The target is a glyoxalase/fosfomycin resistance/dioxygenase domain-containing protein from Paenibacillus: MSQETKSILEKNIQFVFVPVKNMGRAVKFYSDILGLDLKPEPYGSLYNMDMNSPNIVLDSNLEEGFEPCKHPLFSFKANNLDDARALVIHAGGHARDIVSFGDISFFVFDDLDGNRIMVVDN

The starting binder is a nanobody, numbered sequentially along its chain: QVQLVESGGGLVQAGGSLRLSCVVSGSSFSSNSMGWYRQAPGKQRELVAAIASWGTTYYVDSVKGRFTISKDNAKKTVYLQMNSLKPEDTADYFCNLVDVYEDNTDVWGQGTQVTVSS

The two are predicted to dock like this:
């Protein structure tokens, strides 16, 4: 008998849902920073980025008056934070300065809908 | 706005121990990465230890195995446990955070002096 017992929930994240107010601009923003091709329009209220796990789904099913969370929702990993930061800015995001504590480095950006996202290099 | 207050410095003989505390007031404590820096007279300030908001720690080589950074979320306090102290550890010690809620504002404490006698 194997000593490994699979949990009822697997120890991975399948999807991260990102709330967006305007699907068209959100699809372009995230596709640009992730280097993904755009799917053909028209877009529905859910857009699957078709990434490796964890995958991102953009979700425009928001009530009027929706306010994004002030906490970072999740983090991307980047091998070069300066390049990642420049890419986010070029795509129209609002990237903060890179913060470093020795080997620990990161920055935070806001996407076009005010979602706060962290980028780390470890 | 976030404010930091250090305490726990003092005079100690070589080989001794001290625990520094940095109490954080203001906005969210648990979401910010924090570091301990030190500055000896006539020298540049150097990072000694850090703890990322996601839990990863960093130590400068000269303190590895002797110093430990930790957080107590209930007390909103970051600690630096300093064991096996050496005269070269003598410095002003400062805690620091970058407040991601306030557009990456650098926040520094006033510092606490550590003096290690031989």
């Amino acid at each position: 008998m194997s000593q490994e017992t699979k949990s009822i929930l697997e120890k991975n994240i399948q999807f991260v849902f990102v709330p967006v107010k305007n699907m068209g601009r959100a699809v372009k923003f995230y596709s640009d920073i992730l280097g993904l091709d755009l799917k053909p329009e028209p877009y529905g209220s859910l857009y699957n980025m078709d990434m490796n796990s964890p995958n991102i789904v953009l979700d425009s099913n928001l009530e009027e008056g929706f306010e994004p969370c002030k906490h970072p929702l999740f983090s991307f990993k980047a091998n070069n934070l300066d390049d990642a930061r420049a890419l986010v800015i070029h795509a129209g995001g609002h990237a903060r300065d890179i913060v470093s504590f020795g080997d620990i480095s990161f920055f935070v950006f806001d996407d076009l809908d005010g979602n706060r996202i962290m980028v780390v290099d470890n | 706005q976030v404010q930091l207050v250090e305490s726990g410095g003092g005079l100690v003989q070589a080989g001794g121990s001290l625990r520094l505390s940095c109490v954080v007031s203001g906005s969210s404590f648990s979401s910010n990465s924090m570091g301990w820096y030190r500055q000896a007279p006539g020298k540049q300030r150097e990072l000694v230890a850090a703890i990322a908001s996601w839990g990863t720690t960093y130590y400068v080589d000269s303190v590895k195995g002797r110093f430990t950074i930790s957080k107590d979320n209930a007390k909103k306090t970051v600690y630096l446990q300093m064991n096996s102290l050496k005269p070269e550890d003598t410095a002003d010690y400062f805690c620091n955070l970058v407040d991601v809620y306030e557009d990456n504002t650098d926040v520094w404490g006033q510092g606490t002096q550590v003096t290690v006698s031989s």

All structures and binding effects here are computed, not measured.

Does predicted binding rise after W54F in CDR2? No, it falls sharply. Binder Trp54 lies against target Ile104, Phe106, Met118 and Val120, and with Phe the variant cannot be placed reliably. This hydrophobic patch probably needs the larger indole ring. The starting design remains the reference, the best design so far.

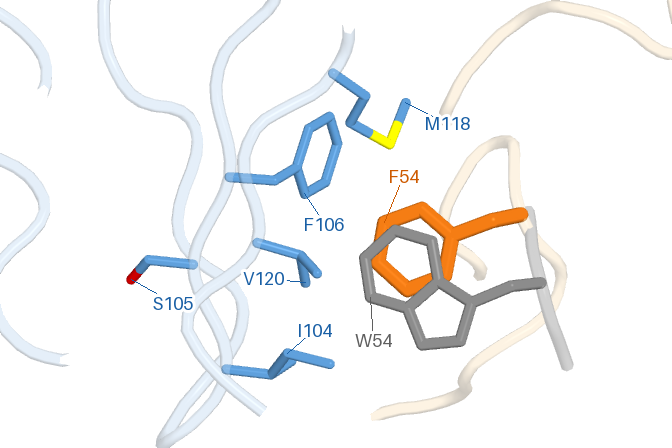
W54F near target Ile104, Phe106, Met118 and Val120, with the old side chain gray, the new one orange and target residues blue. Only one of the repeated predictions is pictured each time, with dashes for its possible hydrogen bonds; the description keeps to bonds found in a majority of the models.

Does G35S/Y58Q give better predicted affinity than the reference has? No, much poorer. In CDR1, Gly35 only grazes target Phe101, while Tyr58 in CDR2 covers target Gly102, Asp103 and Ile104. The variant's binding geometry is uncertain. Losing the aromatic ring is a plausible cause, but Ser35 may share the blame.

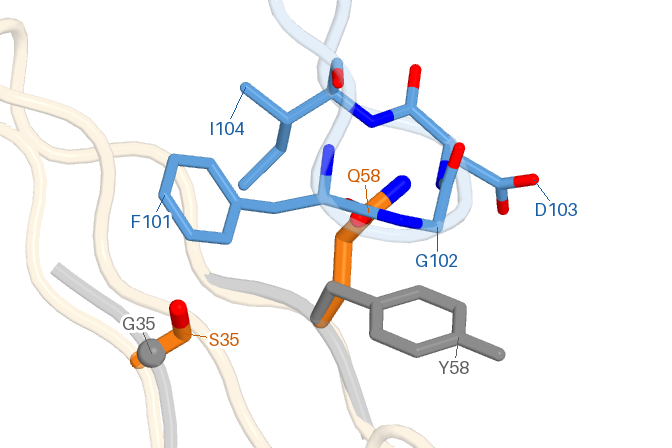
G35S/Y58Q laid onto the earlier design's pose, near target Phe101, Gly102, Asp103 and Ile104.

Would you expect M34F/Y58N to make the binder stick better? No, it makes modelled binding far worse, again without a dependable pose. Met34 in CDR1 has little contact with target Phe101 to lose, whereas Asn58 gives up the ring. A polar amide at 58 is common to this variant and the previous one, though neither tests it alone.

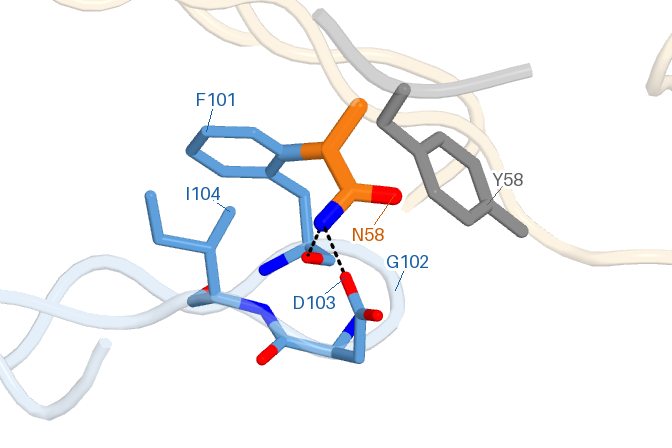
Y58N beside target Phe101, Gly102, Asp103 and Ile104.

Does computed binding rise after F29E/S31F/S53P/Y101F? Yes, it rises, and this variant becomes the reference. In CDR1, Phe31 trades serine's hydrogen bond to target His71 for packing against His71, Pro72 and Met118, while Glu29 merely brushes His71. Pro53 in CDR2 gains target Phe106. In CDR3, Tyr101 lay against target Lys70 and His71, hydrogen bonding to the latter. The binder's new Phe101 instead meets target Pro72, Val108 and Arg116, and its backbone hydrogen bonds to Arg96. Added nonpolar contact may outweigh the lost hydrogen bonds, but no single mutation can be credited.

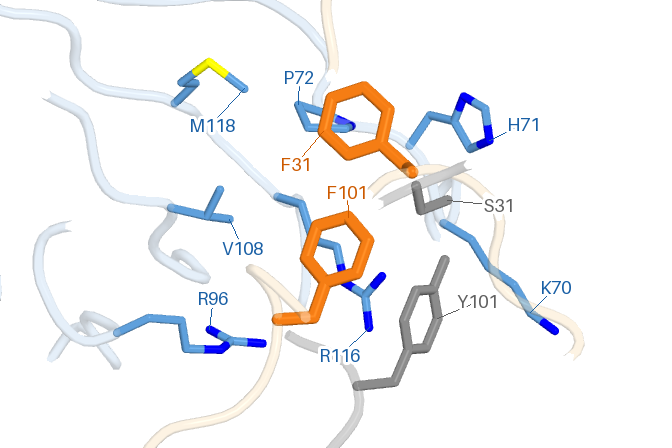
Y101F and S31F, with the old binder laid onto the new pose, near target His71, Pro72, Val108, Arg116 and Met118.

Does S33P/I51V bring better predicted affinity than the reference has? Yes, better affinity, and both mutations are carried forward. Ser33 in CDR1 touches target Phe101, and Pro33 adds Phe106. Position 51 in CDR2 makes no lasting contact with either side chain. Proline's nonpolar ring may suit these aromatics, although an indirect effect of Val51 is possible.

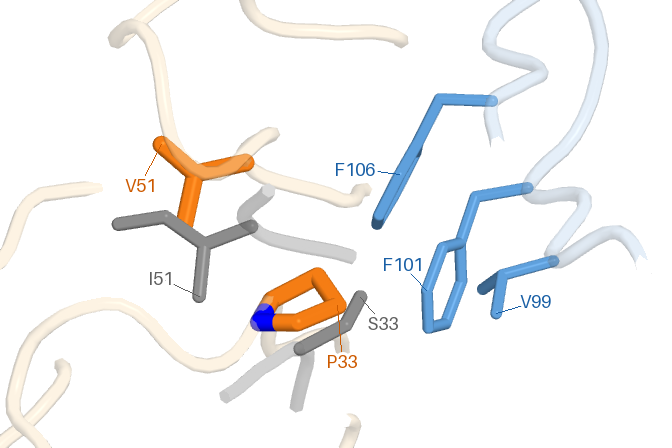
S33P/I51V with target Val99, Phe101 and Phe106.

In your view, does F31P/P53I/Y58F/F101Y make the binder stick better? No, predicted binding is far worse. Pro31 keeps target His71 and Pro72, and Ile53 keeps target Phe106, but both lose Met118. Phe58 and Tyr101 actually broaden their contacts, the latter adding target Val108. Uncovering Met118 may contribute, but the contacts do not single out a cause.

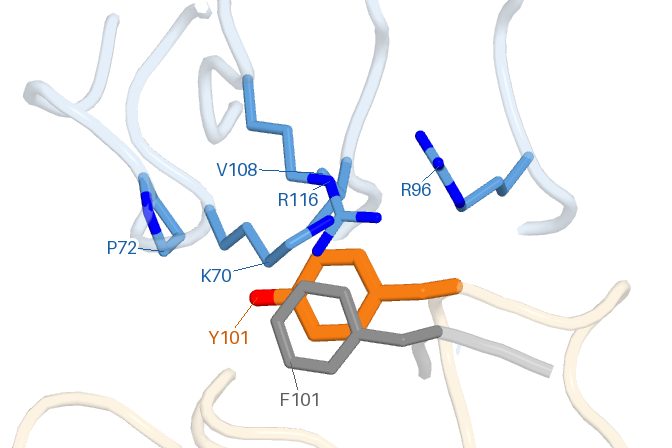
F101Y near target Lys70, Pro72, Arg96, Val108 and Arg116.

Does modelled binding rise after Y58W? Yes, it rises, giving a new reference. Tyr58 by now rests only on target Gly102, whereas Trp58 extends over Asp103 and Ile104 too. Glycine leaves the backbone exposed, and a broad, flat ring probably covers this turn well. The gain comes even though binder Pro53 slips off target Met118.

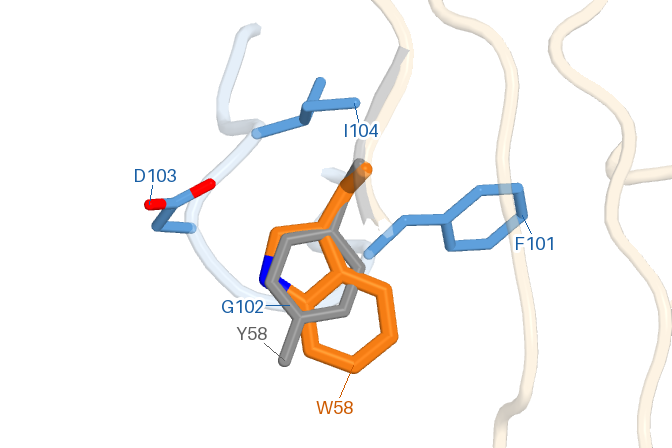
Y58W beside target Phe101, Gly102, Asp103 and Ile104.

Does T105K give better computed affinity than the reference has? No, about equal affinity, so it is not kept. Neither Thr nor Lys at this CDR3 position holds a contact with the target, so the added charge has no evident partner.

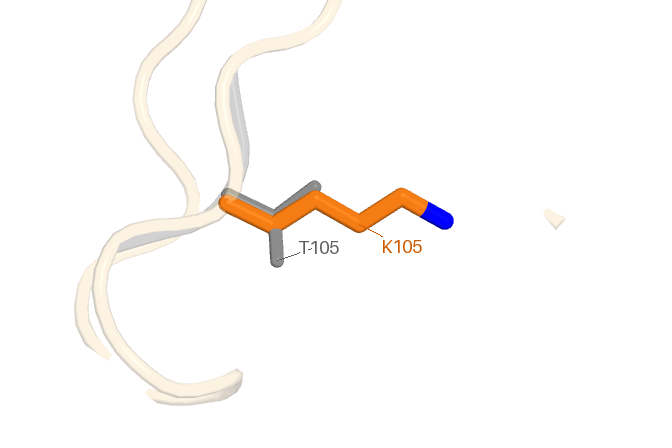
T105K, with no target residue close enough to be drawn.

Do you think F31K/W58F makes the binder stick better? No, it makes predicted binding worse. Lys31 keeps target His71 but gives up Pro72 and Met118. Phe58 touches target Phe101 and Gly102, leaving Asp103 and Ile104. Both mutations remove aromatic surface, and either could account for the decline.

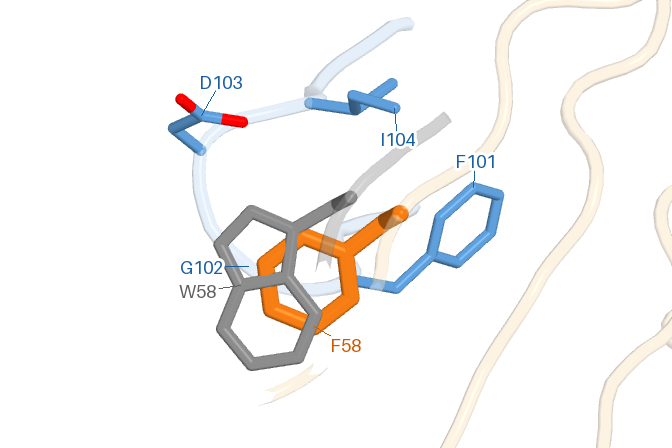
W58F near target Phe101, Gly102, Asp103 and Ile104.

Does predicted binding rise after E29D/V98P/F101W/N104D? No, it falls. Asp29 stays peripheral, and Pro98 in CDR3 keeps valine's contacts with target Val99 and Phe101. Trp101 adds target Val108 and a backbone hydrogen bond to Arg96. However, binder Asn104, also in CDR3, touched target Val99 and hydrogen bonded to the backbone of Asp97, and Asp104 does neither. Losing the amide donor and putting negative charge near an aspartate may outweigh the gains.

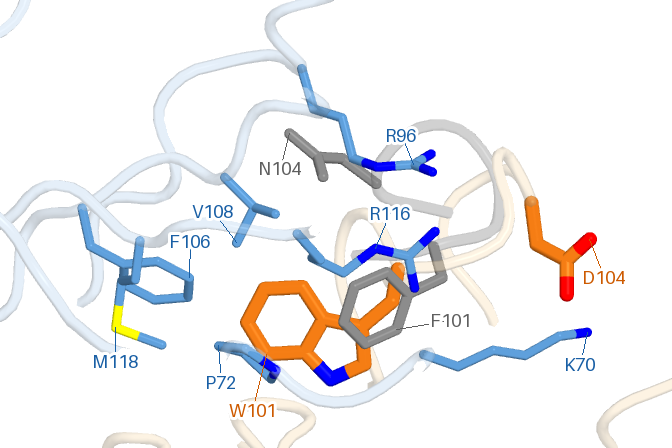
F101W and N104D near target Pro72, Arg96, Val108 and Arg116.

Does P33M/F101D offer better modelled affinity than the reference has? No, about equal affinity, and the reference stands. Met33 keeps target Phe101 and Phe106 and also reaches Val99 and Ile104. Asp101 exchanges packing on target Pro72 and Arg116 for a hydrogen bond to His71 and a backbone-mediated one to Arg116. Gains and losses may cancel, or both mutations may be neutral.

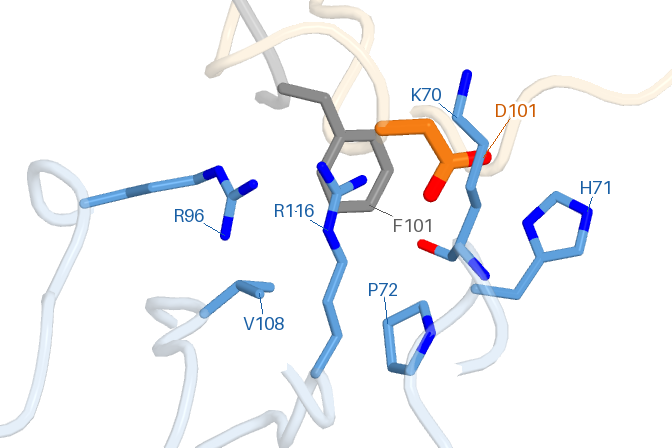
F101D near target His71, Pro72, Arg96 and Arg116.

Would you expect D106S to make the binder stick better? No, computed binding stays roughly where it was, and Asp106 is retained. This CDR3 position has no persistent target contact before or after, which probably explains why its charge matters little.

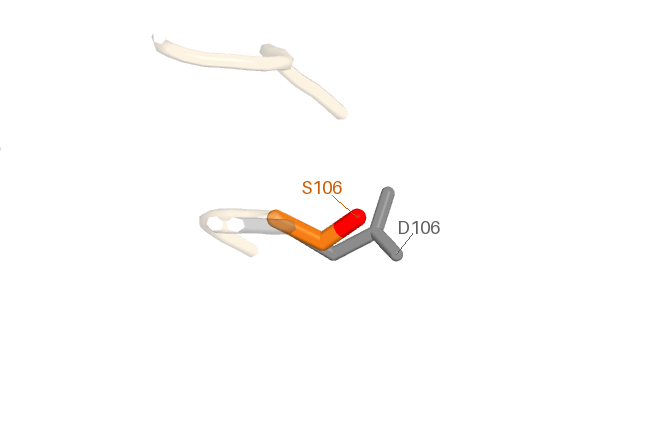
D106S, with no target residue near enough to be shown.

Does computed binding rise after T56I/F101E? No, it falls. Position 56 in CDR2 only skims target Ile104 either way. Glu101 forms salt bridges with target Arg96 and Arg116, but the ring's packing disappears. Binder Phe31 also leaves target Met118, and Trp58 leaves target Asp103. Exposed salt bridges compete with water and may not repay those losses.

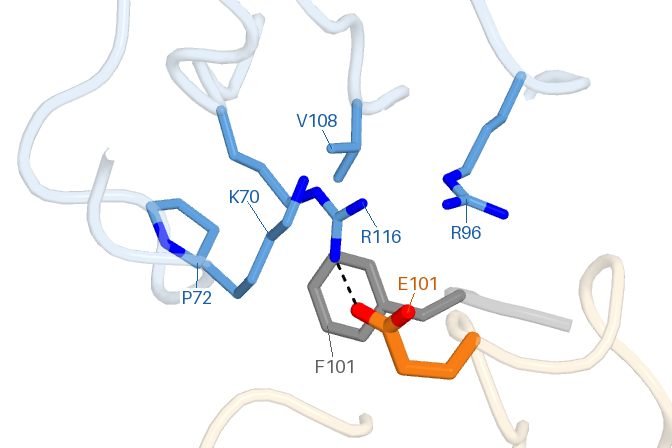
F101E near target Pro72, Arg96, Val108 and Arg116.

Does P53F/F101Y yield better predicted affinity than the reference has? No, much poorer. Phe53 moves from target Phe106 to Met118, which binder Phe31 no longer touches. Tyr101 keeps target Pro72 but loses Arg116. The earlier variant that replaced Pro53 and restored Tyr101 also fared badly, so the two effects remain entangled.

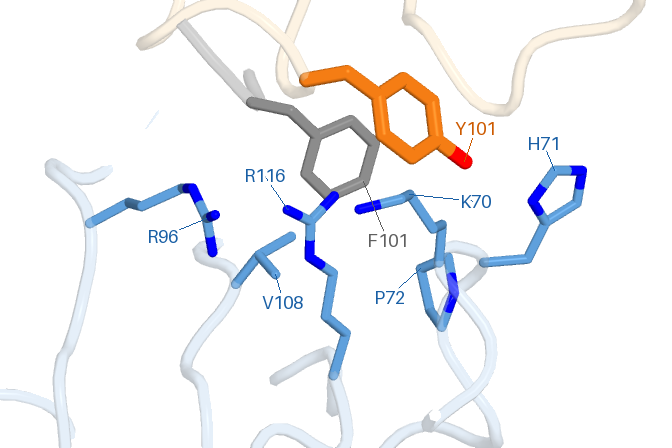
F101Y with target Lys70, His71, Pro72 and Arg116.

In your view, does E29F/F31P/P33L/A52S make the binder stick better? No, modelled binding is far worse. Pro31 holds only target His71, losing Pro72 and Met118, and Leu33 keeps target Phe101 but loses Phe106. Phe29 finds no stable partner, while Ser52 in CDR2 touches target Ile104 as alanine does. Thinner CDR1 packing is a plausible explanation.

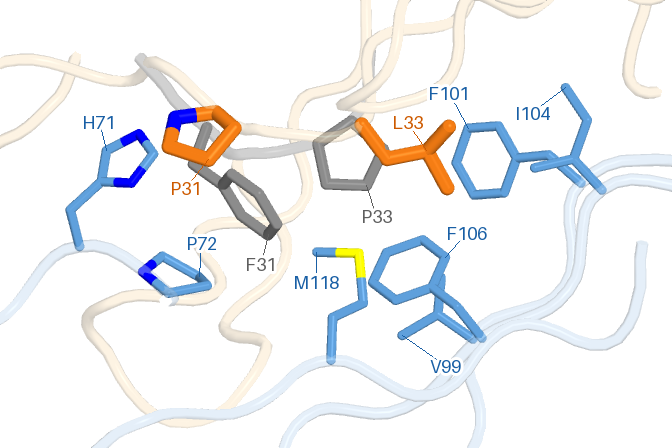
F31P and P33L near target His71, Pro72, Phe101, Phe106 and Met118.

Does predicted binding rise after G35P/T105K? Yes, it rises, and both mutations are kept. Pro35 packs against target Phe101, which glycine scarcely reached, while Lys105 stays clear of the target. The binder's Phe101 regains target Val108 and its backbone hydrogen bond to Arg96, though Phe31, Pro33 and Trp58 lose some contact. Since T105K alone changes little on the same reference, Pro35 probably supplies the gain by filling space beside the target's ring.

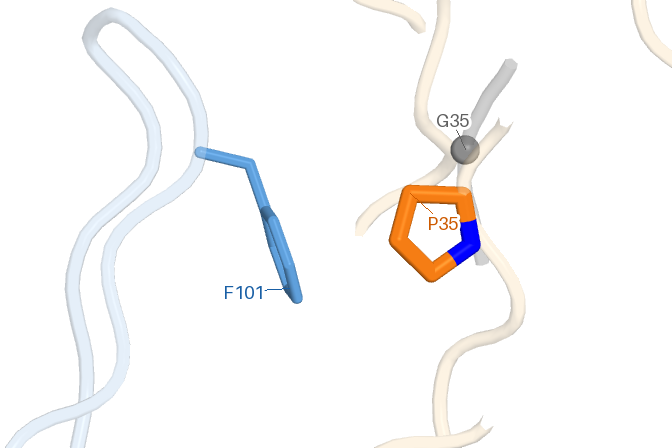
G35P beside target Phe101.

This variant is the best overall, with a confidently modelled interface and far better predicted binding than the start: QVQLVESGGGLVQAGGSLRLSCVVSGSSESFNPMPWYRQAPGKQRELVAAVAPWGTTWYVDSVKGRFTISKDNAKKTVYLQMNSLKPEDTADYFCNLVDVFEDNKDVWGQGTQVTVSS

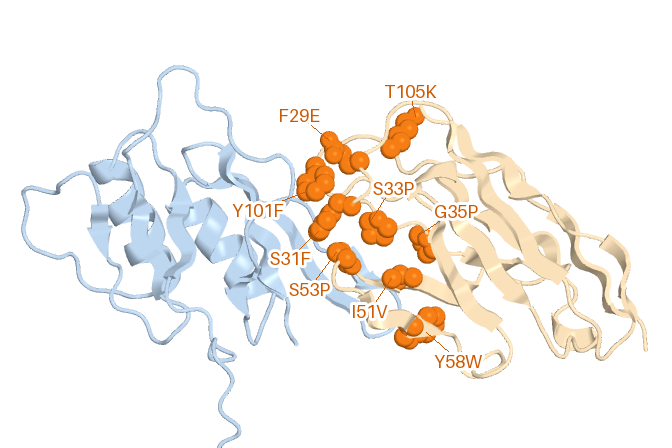
The whole final complex, with the target pale blue, the binder pale orange and side chains that differ from the start as orange spheres.

The predictions favor broad nonpolar coverage of the target's strands and neighboring loops. The clearest preferences are for binder Trp54 on target Ile104, Phe106, Met118 and Val120, and binder Trp58 over the target's Gly102 turn. Target Phe101 is best surrounded by compact aliphatic side chains, here the binder's Pro33, Pro35, Leu47, Ala50 and Val98. With less certainty, because they changed alongside other positions, the predictions favor binder Phe31 on target His71 and Pro72, Pro53 on target Phe106 and Met118, and binder Phe101 on target Pro72, Val108 and Arg116.

They argue against shrinking Trp54 and, more tentatively, against polar amides at binder position 58, Pro or Lys at 31, bulkier replacements for Pro53, and Asp at 104. Trading the binder's ring at 101 for an acid shows no predicted advantage, even when salt bridges form, and the charge changes tried alone at binder positions 105 and 106 make little difference.